Side-chain swaps in a minibinder against the phosphatase KdsC

An arginine stands out on this face of KdsC, the 3-deoxy-D-manno-octulosonate 8-phosphate phosphatase of Gammaproteobacteria, placing a positive charge beside a hydrophobic patch of valine, leucine and methionine.

Target sequence: MQNRIEKAKKIKLLILDVDGVLTDAKLYFDEQGKEYKAFNVRDGLGIKLLQKAGIEVAVISGRASKPVELRMEMLGIKLVYLGQLDKGEAFKDIIAKVGCTADQAAHVGDDLIDLPVLIQVGLAIAVQDASEFILPYVDWQTHLTGGHGAVREVCDFILQAQGKMDGLVESFKKI

Starting binder, 71 residues: MTKEELERLARDLMEAAEILNNSPLLLPEPTKDEKGEEEVRATPKQQEIMDIIFELGMKAEAAERRARRAQ

A model of the two together, with the target as the first chain:
């Protein structure tokens, strides 16, 4: 508890997996057989709050996906690495572009393909329904599952640890 | 507003955000770049809808916080 709070205070960059983290990893198709992704509204809100607080958000996915490209653009996420077979190399490129250290990055993952990033970051996180085999390598496992608020949970934790949540809430008290 | 009224407002606002979030208006609309290859970009329409989703969601959460403080 206290250790992950201290780690969260340092975070300048949140790197997210997509399938199983921003989504529930299910396949969805419309009436024409085109794939779409079911993204969570609250996760999107959390991402925008992080960005307002000056924390960069990036995405690394092993899959290429048009719905993901569009969602990331609409969320204002500029560091989007799709079709990545080597997530560890993508991570190194991301921190170089952001100009931060690995200790200042957090990563949320759900499976073994995420280990190359999880073992390098300052704050490593697994979603509630992640593979049990990554758990020895994370600092924290969320209470919520992928696609169902896990990312929002992480966003809120970082903002709270950095003392930035109260200012953001104040700006939205008026309805 | 009573606690019950705030809880109802929060649910209604979040439901509206979710309806827009799942709208066919936000599906990818691929175009061609100058090399004839497919590209996807957010249209001004899609960006406007995303801004509305953000506003509705934030207001829903503000109502949730008020409801938690209400008696």
């Amino acid at each position: 508890m206290q250790n992950r709070i201290e780690k969260a205070k340092k975070i300048k960059l949140l790197i997210l997996d997509v399938d199983g983290v921003l989504t529930d990893a299910k396949l969805y198709f419309d009436e024409q057989g085109k794939e779409y992704k079911a993204f969570n509204v609250r996760d999107g809100l959390g991402i925008k709050l992080l960005q307002k607080a000056g924390i960069e958000v990036a995405v690394i996915s092993g899959r290429a996906s048009k719905p993901v490209e569009l969602r990331m653009e609409m969320l204002g996420i500029k560091l989007v690495y799709l079709g990545q077979l080597d997530k560890g190399e993508a991570f190194k490129d991301i921190i170089a572009k952001v100009g931060c250290t690995a200790d200042q990055a957090a990563h949320v993952g759900d499976d073994l393909i995420d280990l190359p990033v999880l073992i390098q970051v300052g704050l490593a996180i697994a979603v509630q329904d992640a593979s049990e085999f990554i758990l020895p390598y994370v600092d924290w496992q969320t209470h919520l599952t992928g696609g169902h608020g896990a990312v929002r949970e992480v966003c809120d934790f970082i903002l709270q640890a950095q003392g930035k949540m109260d200012g953001l809430v104040e700006s939205f008290k008026k309805i | 507003m009573t606690k019950e009224e705030l809880e109802r407002l929060a649910r209604d606002l979040m439901e509206a955000a979710e309806i827009l979030n799942n709208s066919p208006l936000l599906l990818p609309e691929p175009t061609k770049d100058e090399k004839g290859e497919e590209e996807v970009r957010a249209t001004p329409k899609q960006q406007e809808i995303m801004d509305i989703i953000f506003e509705l969601g934030m207001k829903a959460e503000a109502a949730e916080r008020r409801a938690r403080r209400a008696q």

That arginine, target Arg42, formed salt bridges with Glu61 and Glu64 in the binder's second helix. Both binder helices covered target Val41, while the loops and strand between them reached target Lys66, Leu70, Glu73 and Met74. Every structure here, and every gain, loss or lack of effect, was estimated by computation rather than measured. Each design was built on and compared with the reference, meaning the best design so far.

1. L26Y with E38L was predicted to diminish binding sharply. Binder Leu26 had rested against target Met74 from a loop, and binder Glu38 against target Lys66 from a strand. The swaps added bulk at one site and removed a complementary charge at the other, but no reliable pose emerged to show which mattered.

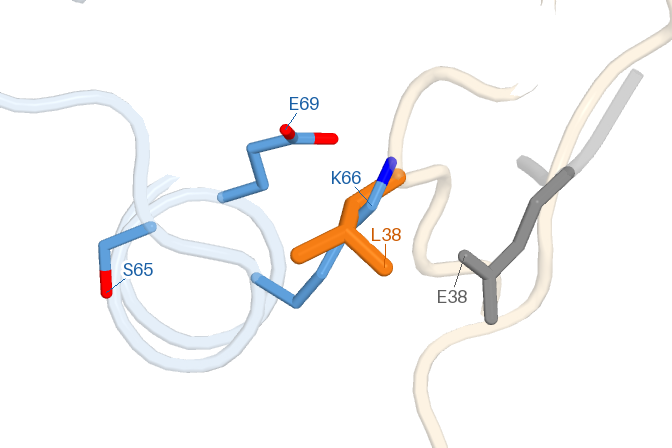
E38L is overlaid on the earlier pose near target Ser65, Lys66 and Glu69, with the old side chain gray, the new one orange and target residues blue. In every panel, a dashed line is a polar contact in that particular model; the text counts only contacts that most of the models share.

2. L26V and M50P together greatly diminished predicted binding. Both original residues had touched target Met74, and the variant could not be placed confidently. Proline probably disturbed the second helix, though the shorter valine may also have contributed.

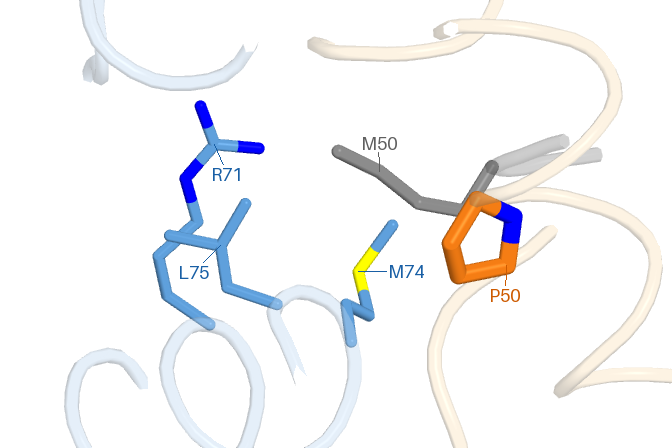
M50P is shown with target Arg71, Met74 and Leu75.

3. With A42F, E61D and R65A, modelled binding diminished steeply. Binder Ala42 had made a backbone hydrogen bond to target Glu73, binder Glu61 had bridged target Arg42 and Arg152, and binder Arg65 had grazed target Val169 and Phe172. Crowding in the loop or a shorter reach to the arginines was plausible, but the pose was too uncertain to tell.

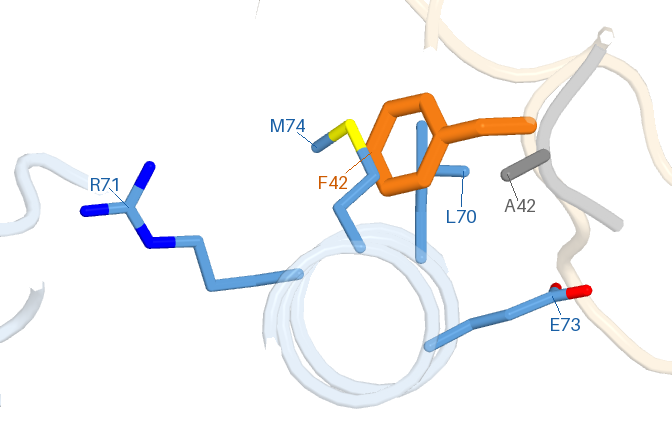
A42F is overlaid on the earlier pose beside target Leu70, Arg71, Glu73 and Met74.

4. I53P alone was predicted to diminish binding severely. Isoleucine had packed against target Val41 from the second helix, whereas proline only brushed it and target Met74. Contacts shifted elsewhere too, with binder Met14 leaving target Val41. Proline lacks the amide hydrogen that helices rely on, so the damage probably extended beyond one side chain.

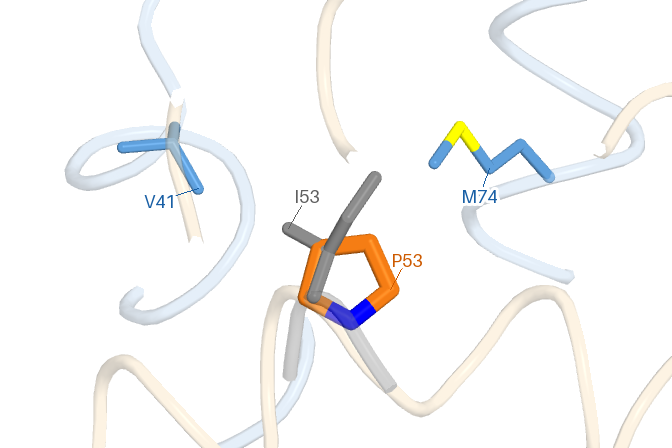
I53P appears with target Val41 and Met74.

5. L27D left predicted binding essentially unchanged and was not kept. This loop leucine had only skimmed target Asp30, Tyr36 and Leu70, and aspartate still skimmed the last, suggesting there was little to lose.

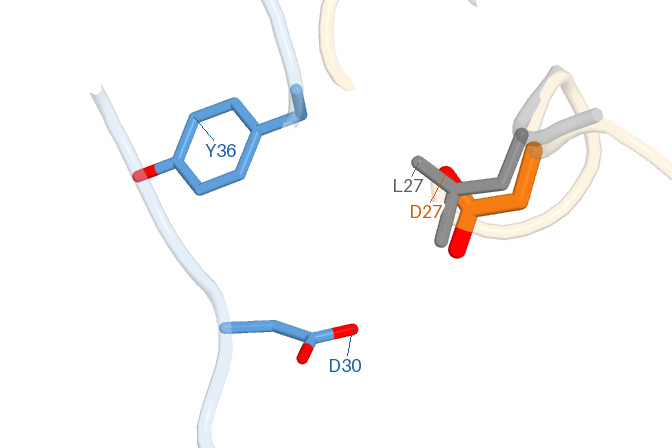
L27D is drawn beside target Asp30 and Tyr36.

6. E64D was expected to diminish binding. The glutamate had formed a salt bridge with target Arg42, while aspartate held no steady contact. The charge was the same, so the missing methylene probably left the acid out of reach.

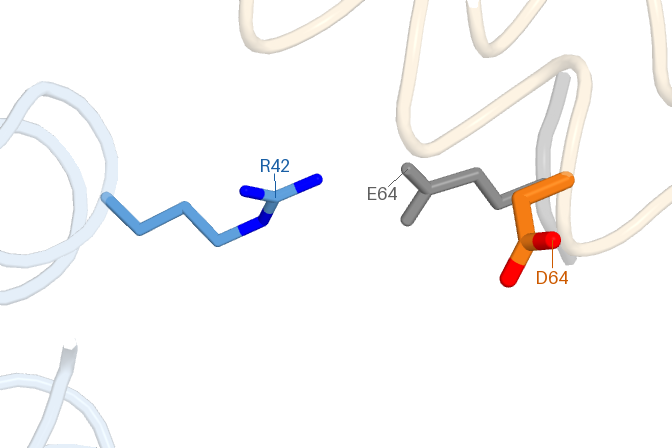
E64D is shown with target Arg42.

7. L9Y was predicted to boost binding, and this design became the reference. Neither side chain at this first-helix position made lasting contact with the target. Binder Val40 gained packing against target Glu69, but the contacts offered no direct explanation.

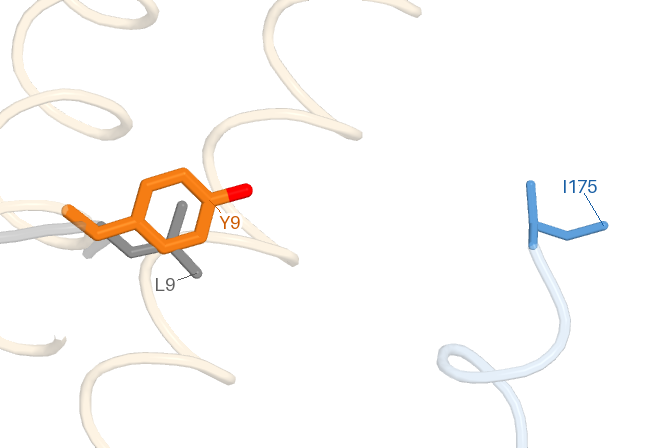
L9Y is drawn with target Ile175.

8. Combining A17S, N21Q and E64K strongly diminished computed binding and left no dependable pose. In the first helix, binder Ala17 and Asn21 had covered target Val41, and the asparagine had hydrogen-bonded to target Arg71 and the backbone of target Phe39. A longer amide could have spoiled that geometry, serine added polarity, and lysine reversed a charge facing target Arg42. Their effects could not be separated.

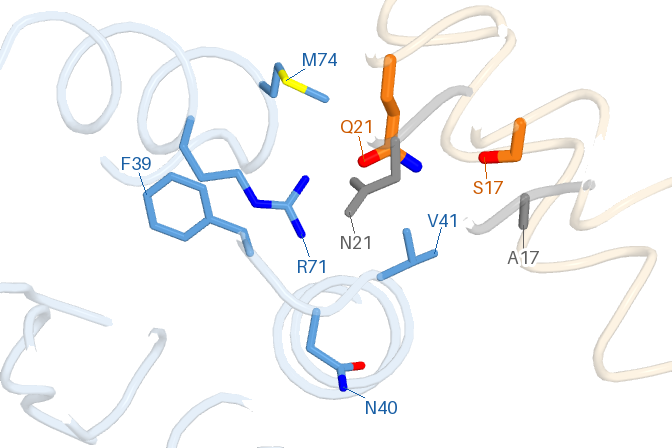
N21Q and A17S appear with target Phe39, Asn40, Val41, Arg71 and Met74.

9. M14R plus M50F was predicted to diminish binding greatly. Binder Met14 had lain against target Val41 and Arg42. Its replacement put a positive charge near that arginine, which lost its salt bridges to binder Glu61 and Glu64. Binder Phe50 kept the methionine's contacts with target Met74 and Leu75 and added target Arg71, making repulsion at position 14 the likelier cause.

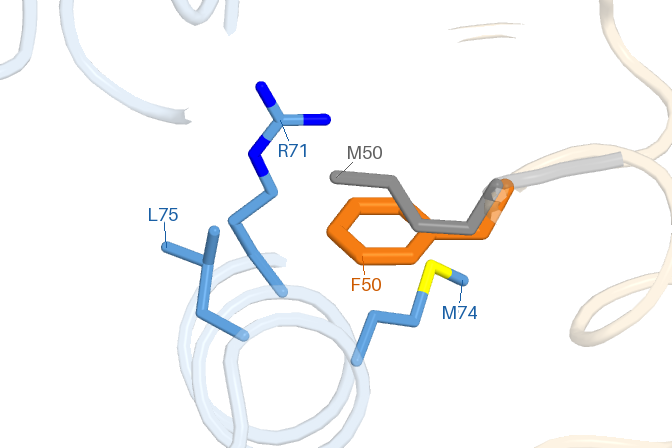
M50F is shown among target Arg71, Met74 and Leu75.

10. For R8Q, N21F and V40D, the prediction was sharply diminished binding, with no trustworthy pose. Binder Arg8 had held no steady target contact. Phenylalanine could not supply the side-chain hydrogen bonds of binder Asn21, and aspartate replaced a valine lying against target Lys66, Glu69 and Leu70. Either of those two swaps could have been costly.

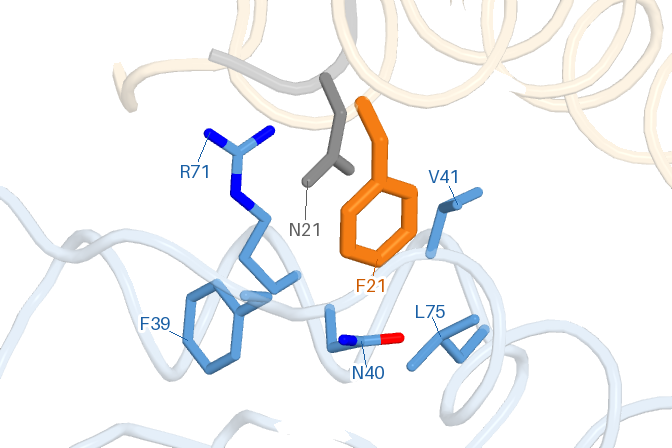
N21F is drawn with target Phe39, Asn40, Val41, Arg71 and Leu75.

11. V40G diminished predicted binding. Glycine only grazed the surface that valine had covered, and binder Glu38 lost its packing and salt bridge with target Lys66. The valine apparently both filled space and steadied the neighbouring strand.

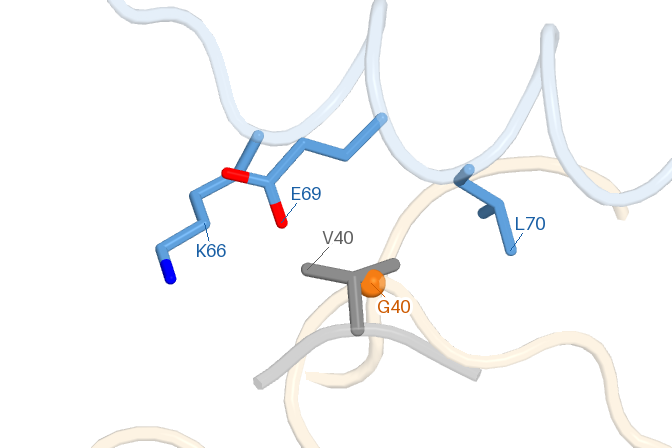
V40G appears beside target Lys66, Glu69 and Leu70.

12. E61F paired with R65E was computed to diminish binding heavily. Binder Phe61 reached target Met165 and Val169 but gave up the salt bridges to target Arg42 and Arg152, probably the main cost. Binder position 65 stayed against target Val169, while binder Glu38 lost hold of target Lys66.

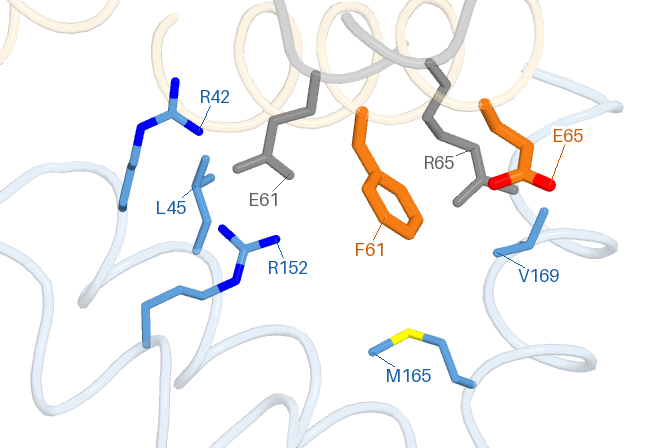
E61F and R65E are shown with target Arg42, Leu45, Arg152, Met165 and Val169.

13. After R41L, predicted binding stayed about level, and the reference stood. Arginine and leucine at this binder loop position both made only glancing contact with target Leu70 and Glu73, consistent with a peripheral role.

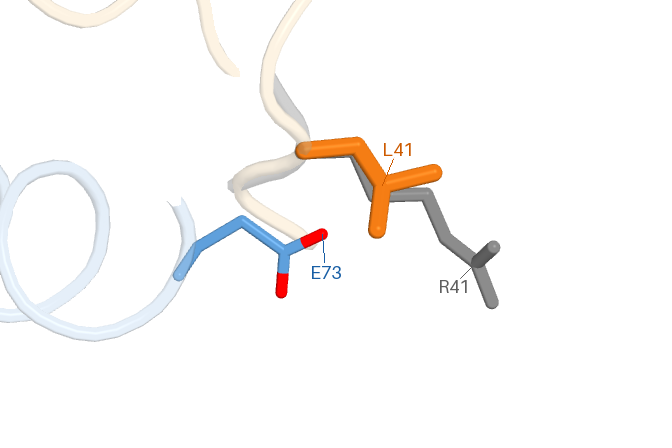
R41L is drawn near target Glu73.

14. M50F with F54M was predicted to boost binding, and both swaps joined L9Y in the reference. Binder Phe50 again added target Arg71 to its contacts with target Met74 and Leu75. A helical turn away, binder Met54 lay against target Gly44 and Leu45, where phenylalanine had met target Leu45 and Lys48. The ring and the flexible chain may each have fitted better, though neither was tested alone. The result also pointed further toward M14R as the problem in design 9.

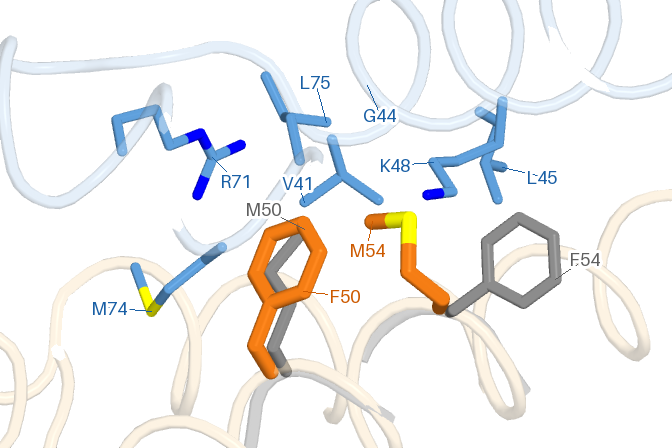
F54M and M50F appear with target Val41, Gly44, Leu45, Lys48, Arg71, Met74 and Leu75.

15. Together, V40D, K59Y and E61D greatly diminished expected binding. Binder Asp40 lost the valine's packing on target Leu70 and sat near the like charge of target Glu69. Binder Tyr59 still touched target Ile175, and binder Asp61 kept both salt bridges. That made V40D the leading suspect, although binder Leu26 also left target Met74 and binder Arg69 approached the positive target Lys173.

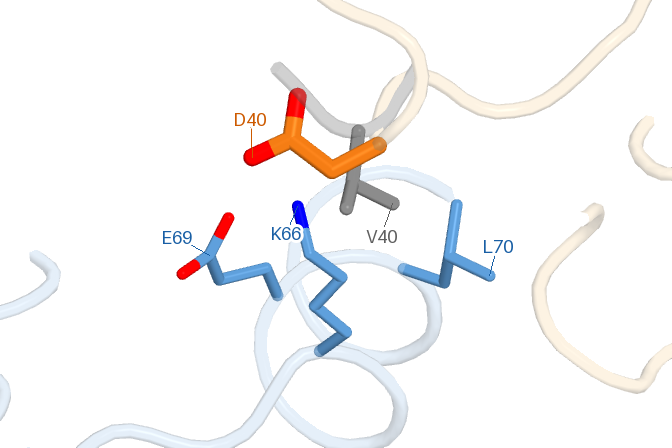
V40D is shown beside target Lys66, Glu69 and Leu70.

16. G57A, R65I and R69I boosted predicted binding and were all carried forward. Binder Ile65 packed against target Phe172, which arginine had only brushed, and binder Glu61 and Ala62 gained contact with the same ring. Binder Ala57 lightly touched target Val41 and Leu45, and binder Ile69 just reached target Lys173. Better burial of the ring and a helix steadied by alanine were both plausible, but no swap was isolated.

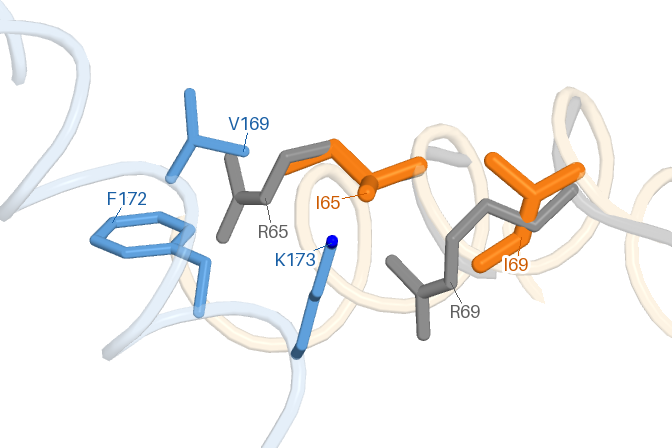
R65I and R69I are drawn with target Val169, Phe172 and Lys173.

Design 16 was the best overall, carrying L9Y, M50F, F54M, G57A, R65I and R69I. It was predicted to bind far better than the start, with a confidently modelled interface.

Final sequence: MTKEELERYARDLMEAAEILNNSPLLLPEPTKDEKGEEEVRATPKQQEIFDIIMELAMKAEAAEIRARIAQ

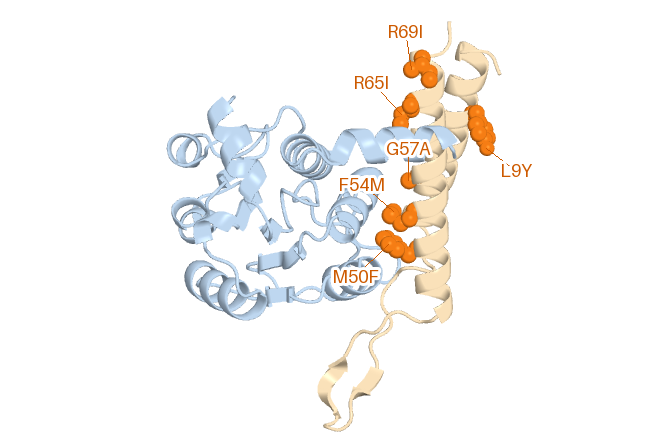
The whole final complex shows the target in pale blue and the binder in pale orange, with side chains that differ from the start as orange spheres.

For this target, the predictions favored acids facing the arginines: binder Glu61 for target Arg42 and Arg152, and a full-length glutamate at binder position 64. Around them they favored hydrophobic cover, with binder Met14 and Ile53 on target Val41, binder Phe50 on target Met74 and Leu75, binder Met54 and Met58 on target Leu45, and binder Ile65 on target Phe172. The best design also kept binder Asn21 for hydrogen bonding, Val40 for loop packing and Tyr9, whose benefit went unexplained. The predictions argued against proline in the second helix and glycine at binder position 40. Less directly, through combined swaps, they argued against a positive charge beside target Arg42 or an acid beside target Glu69.